# Design review: a minibinder for a Brachyspira cyclophilin-like protein

The target was a cyclophilin-like domain-containing protein from Brachyspira.

Target sequence: MRFILTFMLFLINCNAFGDNMQNIIITIKNKKYEAILYDNSTTKELIKKFPITITMSDLNGNEKYYNFSKSFSTSSENVANINKGDIMLFGDNCLVIFYKSFSTRYRYTKLGYIKNLEDLENSLGKGDISITFEIEY

Starting binder sequence: MSQFPWLPPPKSEDEEMAYHLLMHIKGSAESGYTVEEILRNAREAYTDEDLDRLFKILIEMKPKENSEEAKKYREIVKKLLKLLEESQQ

Backbone model:
Amino acid sequence: MRFILTFMLFLINCNAFGDNMQNIIITIKNKKYEAILYDNSTTKELIKKFPITITMSDLNGNEKYYNFSKSFSTSSENVANINKGDIMLFGDNCLVIFYKSFSTRYRYTKLGYIKNLEDLENSLGKGDISITFEIEY
Amino acid sequence: MSQFPWLPPPKSEDEEMAYHLLMHIKGSAESGYTVEEILRNAREAYTDEDLDRLFKILIEMKPKENSEEAKKYREIVKKLLKLLEESQQ
Repeated sequence: MRFILTFMLFLINCNAFGDNMQNIIITIKNKKYEAILYDNSTTKELIKKFPITITMSDLNGNEKYYNFSKSFSTSSENVANINKGDIMLFGDNCLVIFYKSFSTRYRYTKLGYIKNLEDLENSLGKGDISITFEIEY
Repeated sequence: MSQFPWLPPPKSEDEEMAYHLLMHIKGSAESGYTVEEILRNAREAYTDEDLDRLFKILIEMKPKENSEEAKKYREIVKKLLKLLEESQQ
């Protein structure tokens, strides 16, 4: 049992290293953060909106969020754990960037993650923040 | 910190979840979602069992003030609960 589960997790991780991940740049107060978007139907729809600049709101000192006026396709799942830098969709229209790590009972569509986490929380600050998303060429 | 100044501080994990759900409902409403679209959207993030329990908490909760926003979202939540129960028929 243990070896099979460990092997499956390793294989899943190998498959997820993949193909068609998209490099993007997230700009916060002139600081650029490299991020990765996974390859799924949601991120394909999101990328079509890039470049965009949106004002994201703070929630609970854990995350920044923005509600799009139109829905995305979803693949919501029980993620159990949030990691600092994770990028997810809550519901079908709420883009979320997490800047704290914590456990959750909520379901999300996984979108990607920010690679370099230096000063992320300070850059995001405590209030509303204007954030630019663009494809990295 | 509560994003609804008319609500008392949450006293349980269920109340914390209910306030989070209310914030999600408000965000959907401000995005122009219909009540049906708000419910569909909430079902992406919450289980039906949680939604039933949390809607009831929000309906039964006594706000610190009976603001226009408090009245508005109480009515929206009542409609959401009704739709949820009807969809399970």

All structures and changes in binding described here came from prediction, not measurement.

## Step 1: N41E

Against the parent, here the starting design, N41E likely lost heavily on binding. In binder helix 2, N41 had rested against target G91 and D92, hydrogen bonding to the D92 backbone and to N93. The variant could not be placed reliably on the target, possibly because glutamate brought extra length and a negative charge beside D92. The binder kept N41.

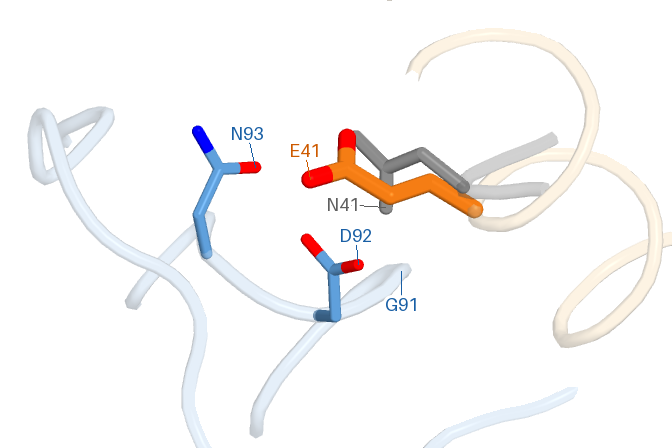
N41E overlaid on the parent's pose, with the old side chain in gray, the new one in orange, and target G91, D92 and N93 in blue. Throughout, dashed lines are the polar contacts of just the one model drawn; the text follows the consensus of the predictions, so the two can differ.

## Step 2: M17I

The mutation modeled next was M17I, and it appeared to impair binding severely. M17, in binder helix 1, had lain against target R105, whereas isoleucine gave no dependable model of the complex. A shorter side chain branching near the backbone may have been unable to follow methionine's path to the target. The mutation was dropped.

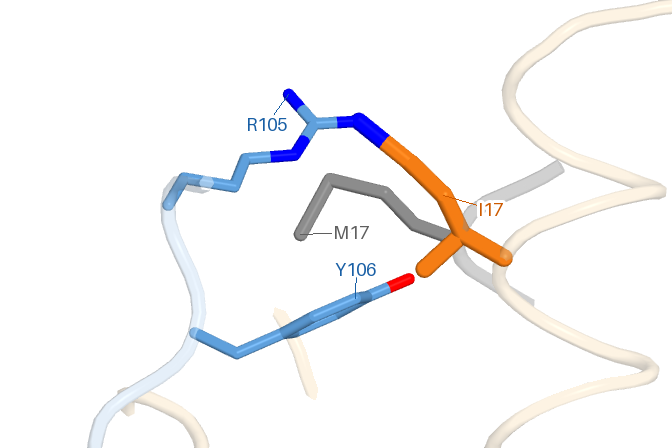
M17I with target R105 and Y106.

## Step 3: E44T

Predicted binding by the E44T variant fell far behind the parent's. From binder helix 2, E44 had hydrogen bonded to target T74 and S76 and packed against T74 and G91. Threonine still touched G91 and made a backbone hydrogen bond to S76, but the T74 contacts and a backbone bond to target R107 disappeared. Binder R40 also lost its salt bridge to target D92. Glutamate's reach probably mattered, and E44 stayed.

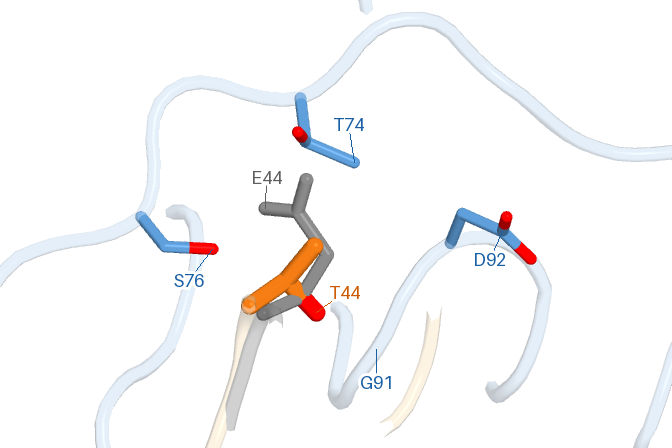
E44T with target T74, S76, G91 and D92.

## Step 4: M1T and R40K

Compared with the parent, M1T with R40K likely lost on binding. Neither residue at the binder's N-terminus held a target contact. In helix 2, R40 had formed a salt bridge with target D92, which lysine did not reproduce despite its matching charge. Because the mutations came together, the missing bridge was not established as the cause. Neither was kept.

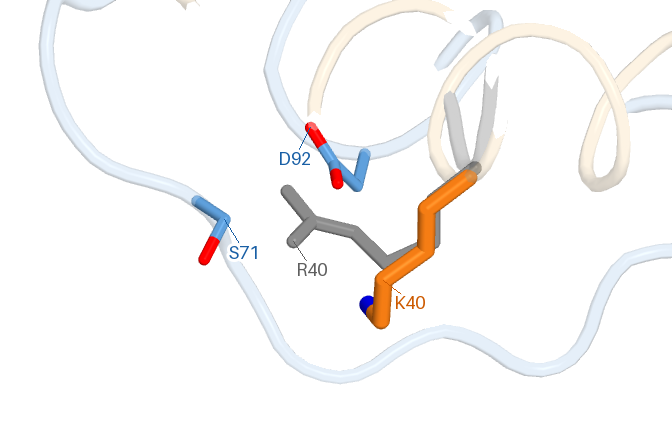
R40K with target S71 and D92.

## Step 5: E13I

When E13I was modeled, it appeared to weaken binding. E13, in binder helix 1, had formed a salt bridge with target R105, while isoleucine made no lasting contact. Removing the arginine's charge partner was the probable cost, and the parent was retained.

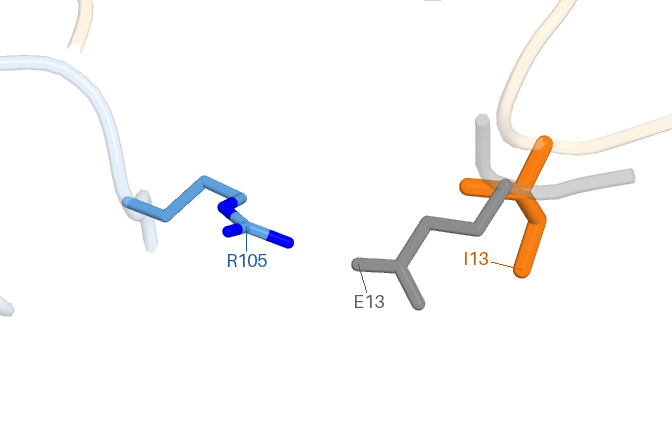
E13I with target R105.

## Step 6: N41K

Binding by the N41K variant was predicted to trail the parent's by a wide margin. Binder N41 had fitted against target G91, D92 and N93, but lysine left the binder's placement uncertain. A positive charge might have been expected to suit D92. Since both charges fared badly, the site more plausibly lacked room for a long, charged side chain. N41K was set aside.

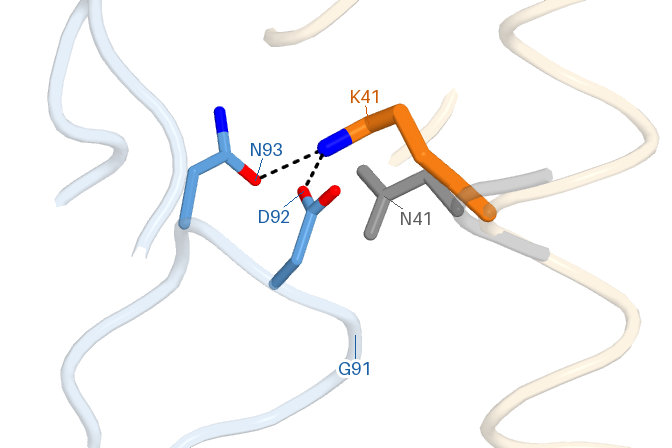
N41K with target G91, D92 and N93.

## Step 7: A45I

Against the parent, A45I likely suffered a large loss in binding. A45, in binder helix 2, had touched target F90 while its backbone hydrogen bonded to that of target R107. No convincing bound arrangement emerged with isoleucine. Such a close approach between backbones probably left little space for a branched side chain, and alanine remained.

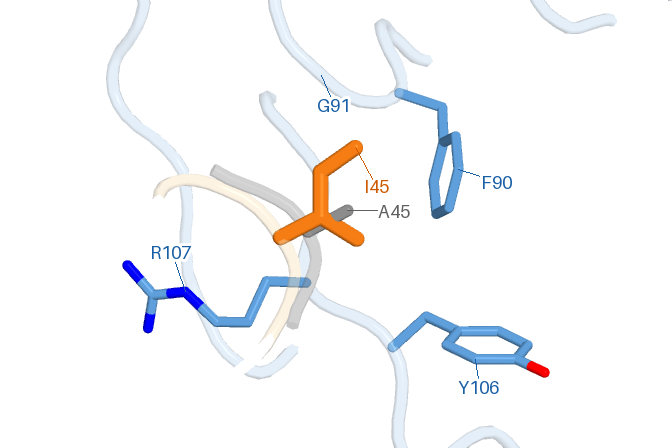
A45I overlaid on the parent's pose, with target F90, G91, Y106 and R107.

## Step 8: H20Y

This step modeled H20Y, which appeared to impair binding. H20, in binder helix 1, had packed against target F90 and Y106. Tyrosine preserved that packing, extended it to target L59 and E63, and hydrogen bonded to E63 and Y108. These added contacts did not explain the decline, and the mutation was not carried forward.

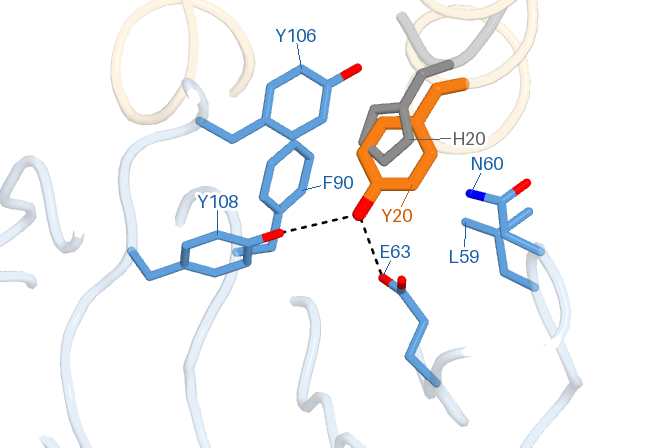
H20Y with target L59, N60, E63, F90, Y106 and Y108.

## Step 9: M23V

Computed binding by the M23V variant surpassed that of the parent. In binder helix 1, M23 had contacted target L59, whereas valine met both L59 and Y65. Nearby, binder H20 gained packing against L59, and binder H24 against Y65. The more compact hydrophobic side chain may have let the helix settle onto this patch. The variant became the parent.

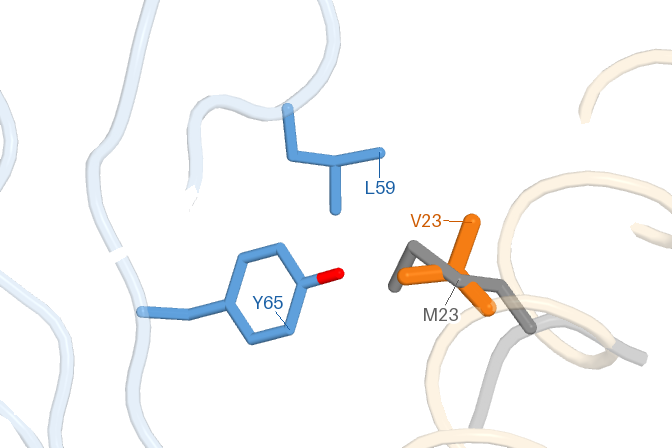
M23V with target L59 and Y65.

## Step 10: E44D and A45T

Against the new parent, E44D with A45T likely lost badly on binding. Binder E44 had engaged target T74, S76 and G91, and binder A45 had met F90 and the R107 backbone. The double mutant yielded no trustworthy complex. Aspartate may have been too short and threonine too bulky, consistent with steps 3 and 7, but their effects could not be separated. Both were discarded.

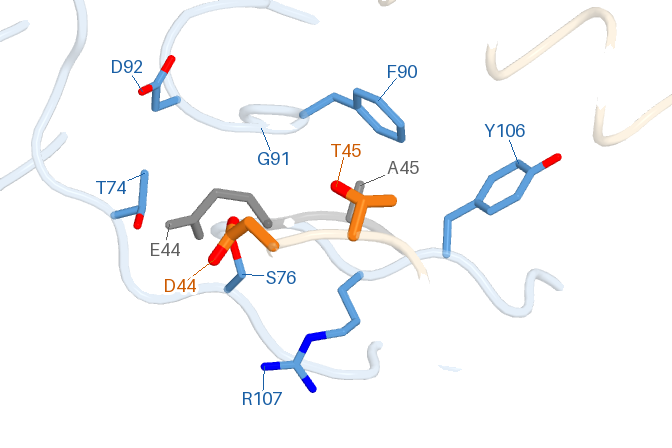
E44D and A45T with target T74, S76, F90, G91, D92, Y106 and R107.

## Step 11: R43K

The modeled mutation was R43K, and it appeared to leave binding essentially unaffected. Neither arginine nor lysine at this position in binder helix 2 engaged the target consistently, and the charge was conserved, which probably accounted for the tie. The parent kept R43.

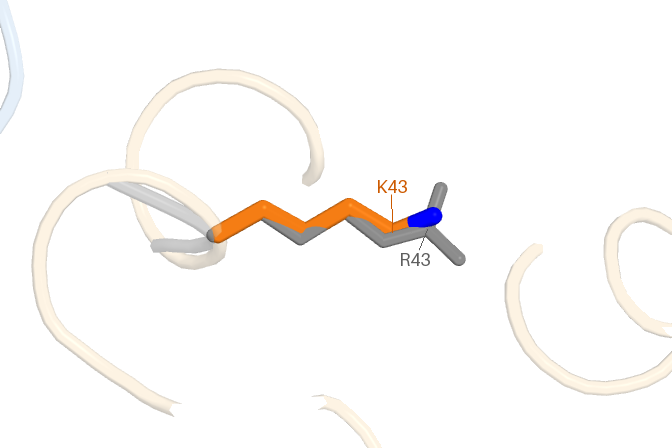
R43K, with no target residue near enough to be drawn.

## Step 12: M17V and R53E

Predicted binding by the variant carrying M17V and R53E trailed the parent's. Binder M17 had packed against target R105 and Y106, which valine only grazed. In binder helix 3, R53E removed a positive charge near R105 but formed no stable contact. Binder H24 also lost target Y65, and binder A45 lost its backbone bond to R107. Poorer packing at position 17 would agree with step 2, although neither mutation was isolated. The pair was dropped.

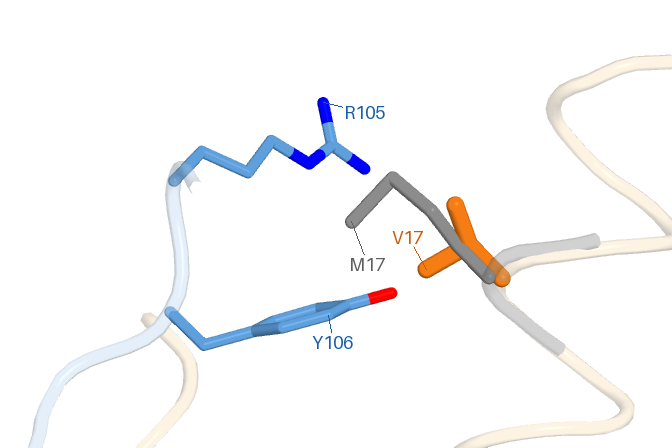
M17V with target R105 and Y106.

## Step 13: G27S

Relative to the parent, G27S likely lost on binding. G27, in binder helix 1, had only brushed target N67. Serine packed against it, but binder H24 and Y33 lost their packing with target Y65 and D92, respectively, and binder S31 lost its hydrogen bond to the F68 backbone. Even a small side chain may have nudged the helix out of place. Glycine stayed.

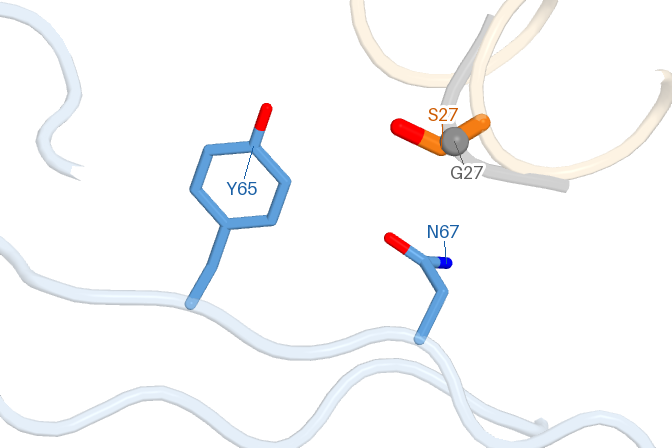
G27S with target Y65 and N67.

## Step 14: V23A

As modeled, V23A appeared to impair binding. Binder V23 had contacted target L59 and Y65, but alanine scarcely reached L59. Binder H24 shifted from Y65 to L59, and binder S31 traded its hydrogen bond with the target's F68 backbone for one with N93. Together with step 9, this suggested a preferred size between alanine and methionine. Valine was retained.

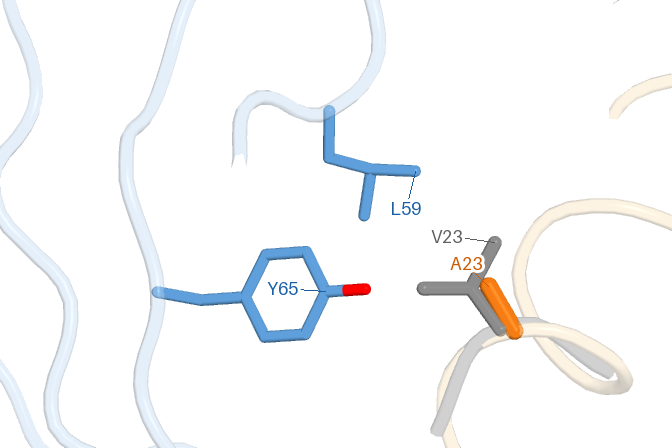
V23A with target L59 and Y65.

## Step 15: F4I

Against the parent, F4I likely won on binding. Neither phenylalanine nor isoleucine, in the binder's N-terminal loop, kept in contact with the target. A hydrogen bond appeared elsewhere, between binder S28 and target N93, so the benefit may have been indirect, though the contacts did not show how it arose. F4I joined M23V in the parent.

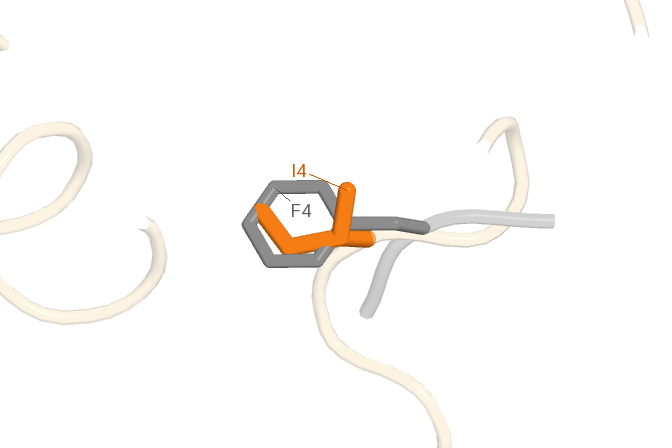
F4I, with no target residue near enough to be drawn.

## Step 16: S31V and N41S

S31V and N41S were modeled together and appeared to enhance binding. In binder helix 1, S31 had touched target N67 and hydrogen bonded to the F68 backbone. Valine gave up that bond for broader packing across N67, F68 and S69.

In helix 2, serine lost the packing of N41 against target G91 and D92, but kept the hydrogen bond to the D92 backbone and added one to its side chain. A short donor plausibly suited the site where long, charged residues had fared badly. Neither mutation could be credited alone, and both entered the parent.

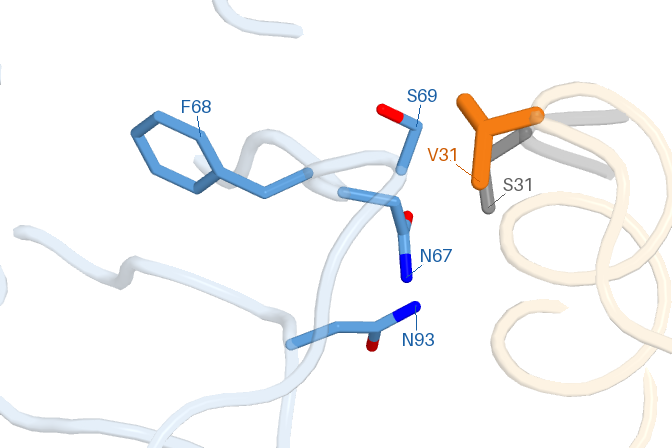
S31V with target N67, F68, S69 and N93.

## Step 17: R40Q and Q88S

Predicted binding by the variant with R40Q and Q88S resembled that of the parent. Glutamine at binder position 40 lost the salt bridge and hardly met target D92, while position 88, in helix 4, had no persistent contact either way. Binder Y33 gained a hydrogen bond to the target's S71 backbone. That bond may have compensated, or the bridge may have mattered little in this parent. Neither mutation was adopted.

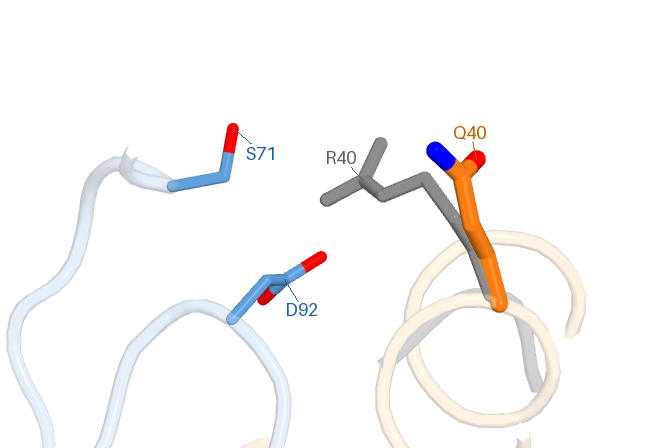
R40Q with target S71 and D92.

## The design with F4I, M23V, S31V and N41S

The best design overall carried these four mutations. Its predicted binding was far better than that of the starting design, and its interface was modeled with confidence.

Final binder sequence: MSQIPWLPPPKSEDEEMAYHLLVHIKGSAEVGYTVEEILRSAREAYTDEDLDRLFKILIEMKPKENSEEAKKYREIVKKLLKLLEESQQ

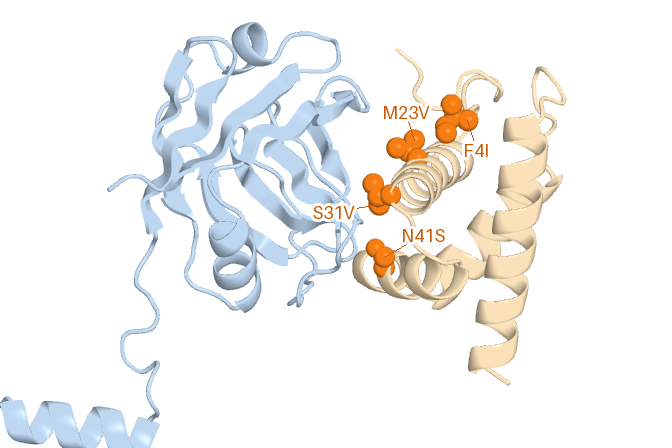
The whole final complex, with the target in pale blue, the binder in pale orange, and the side chains changed by F4I, M23V, S31V and N41S as orange spheres.

## What the predictions favored against this target

Along binder helix 1, the predictions favored closely sized side chains: valine at 23 against target L59 and Y65, glycine at 27 beside N67, and histidine over tyrosine at 20 against L59, F90 and Y106. Near target R105 and Y106, they preferred glutamate at 13 and flexible, unbranched methionine at 17. Valine at 31 did well when paired with serine at 41, and isoleucine at 4 helped without direct contact.

In helix 2, they favored a short, neutral hydrogen-bond donor at 41 for target D92, glutamate at 44 to reach T74 and S76, and alanine at 45 where the backbone met R107. Arginine at 40 was a reasonable default, though the evidence for its salt bridge was mixed. Binder H24 and Y46 against target F90, and binder Y33 against D92 and N93, also formed part of the interface but were never varied.

The predictions argued most strongly against long, charged residues at 41, isoleucine at 17 or 45, and a shorter side chain at 44. They also cautioned against adding bulk simply to gain contacts, since larger residues at 20 and 27 touched more of the target yet weakened predicted binding.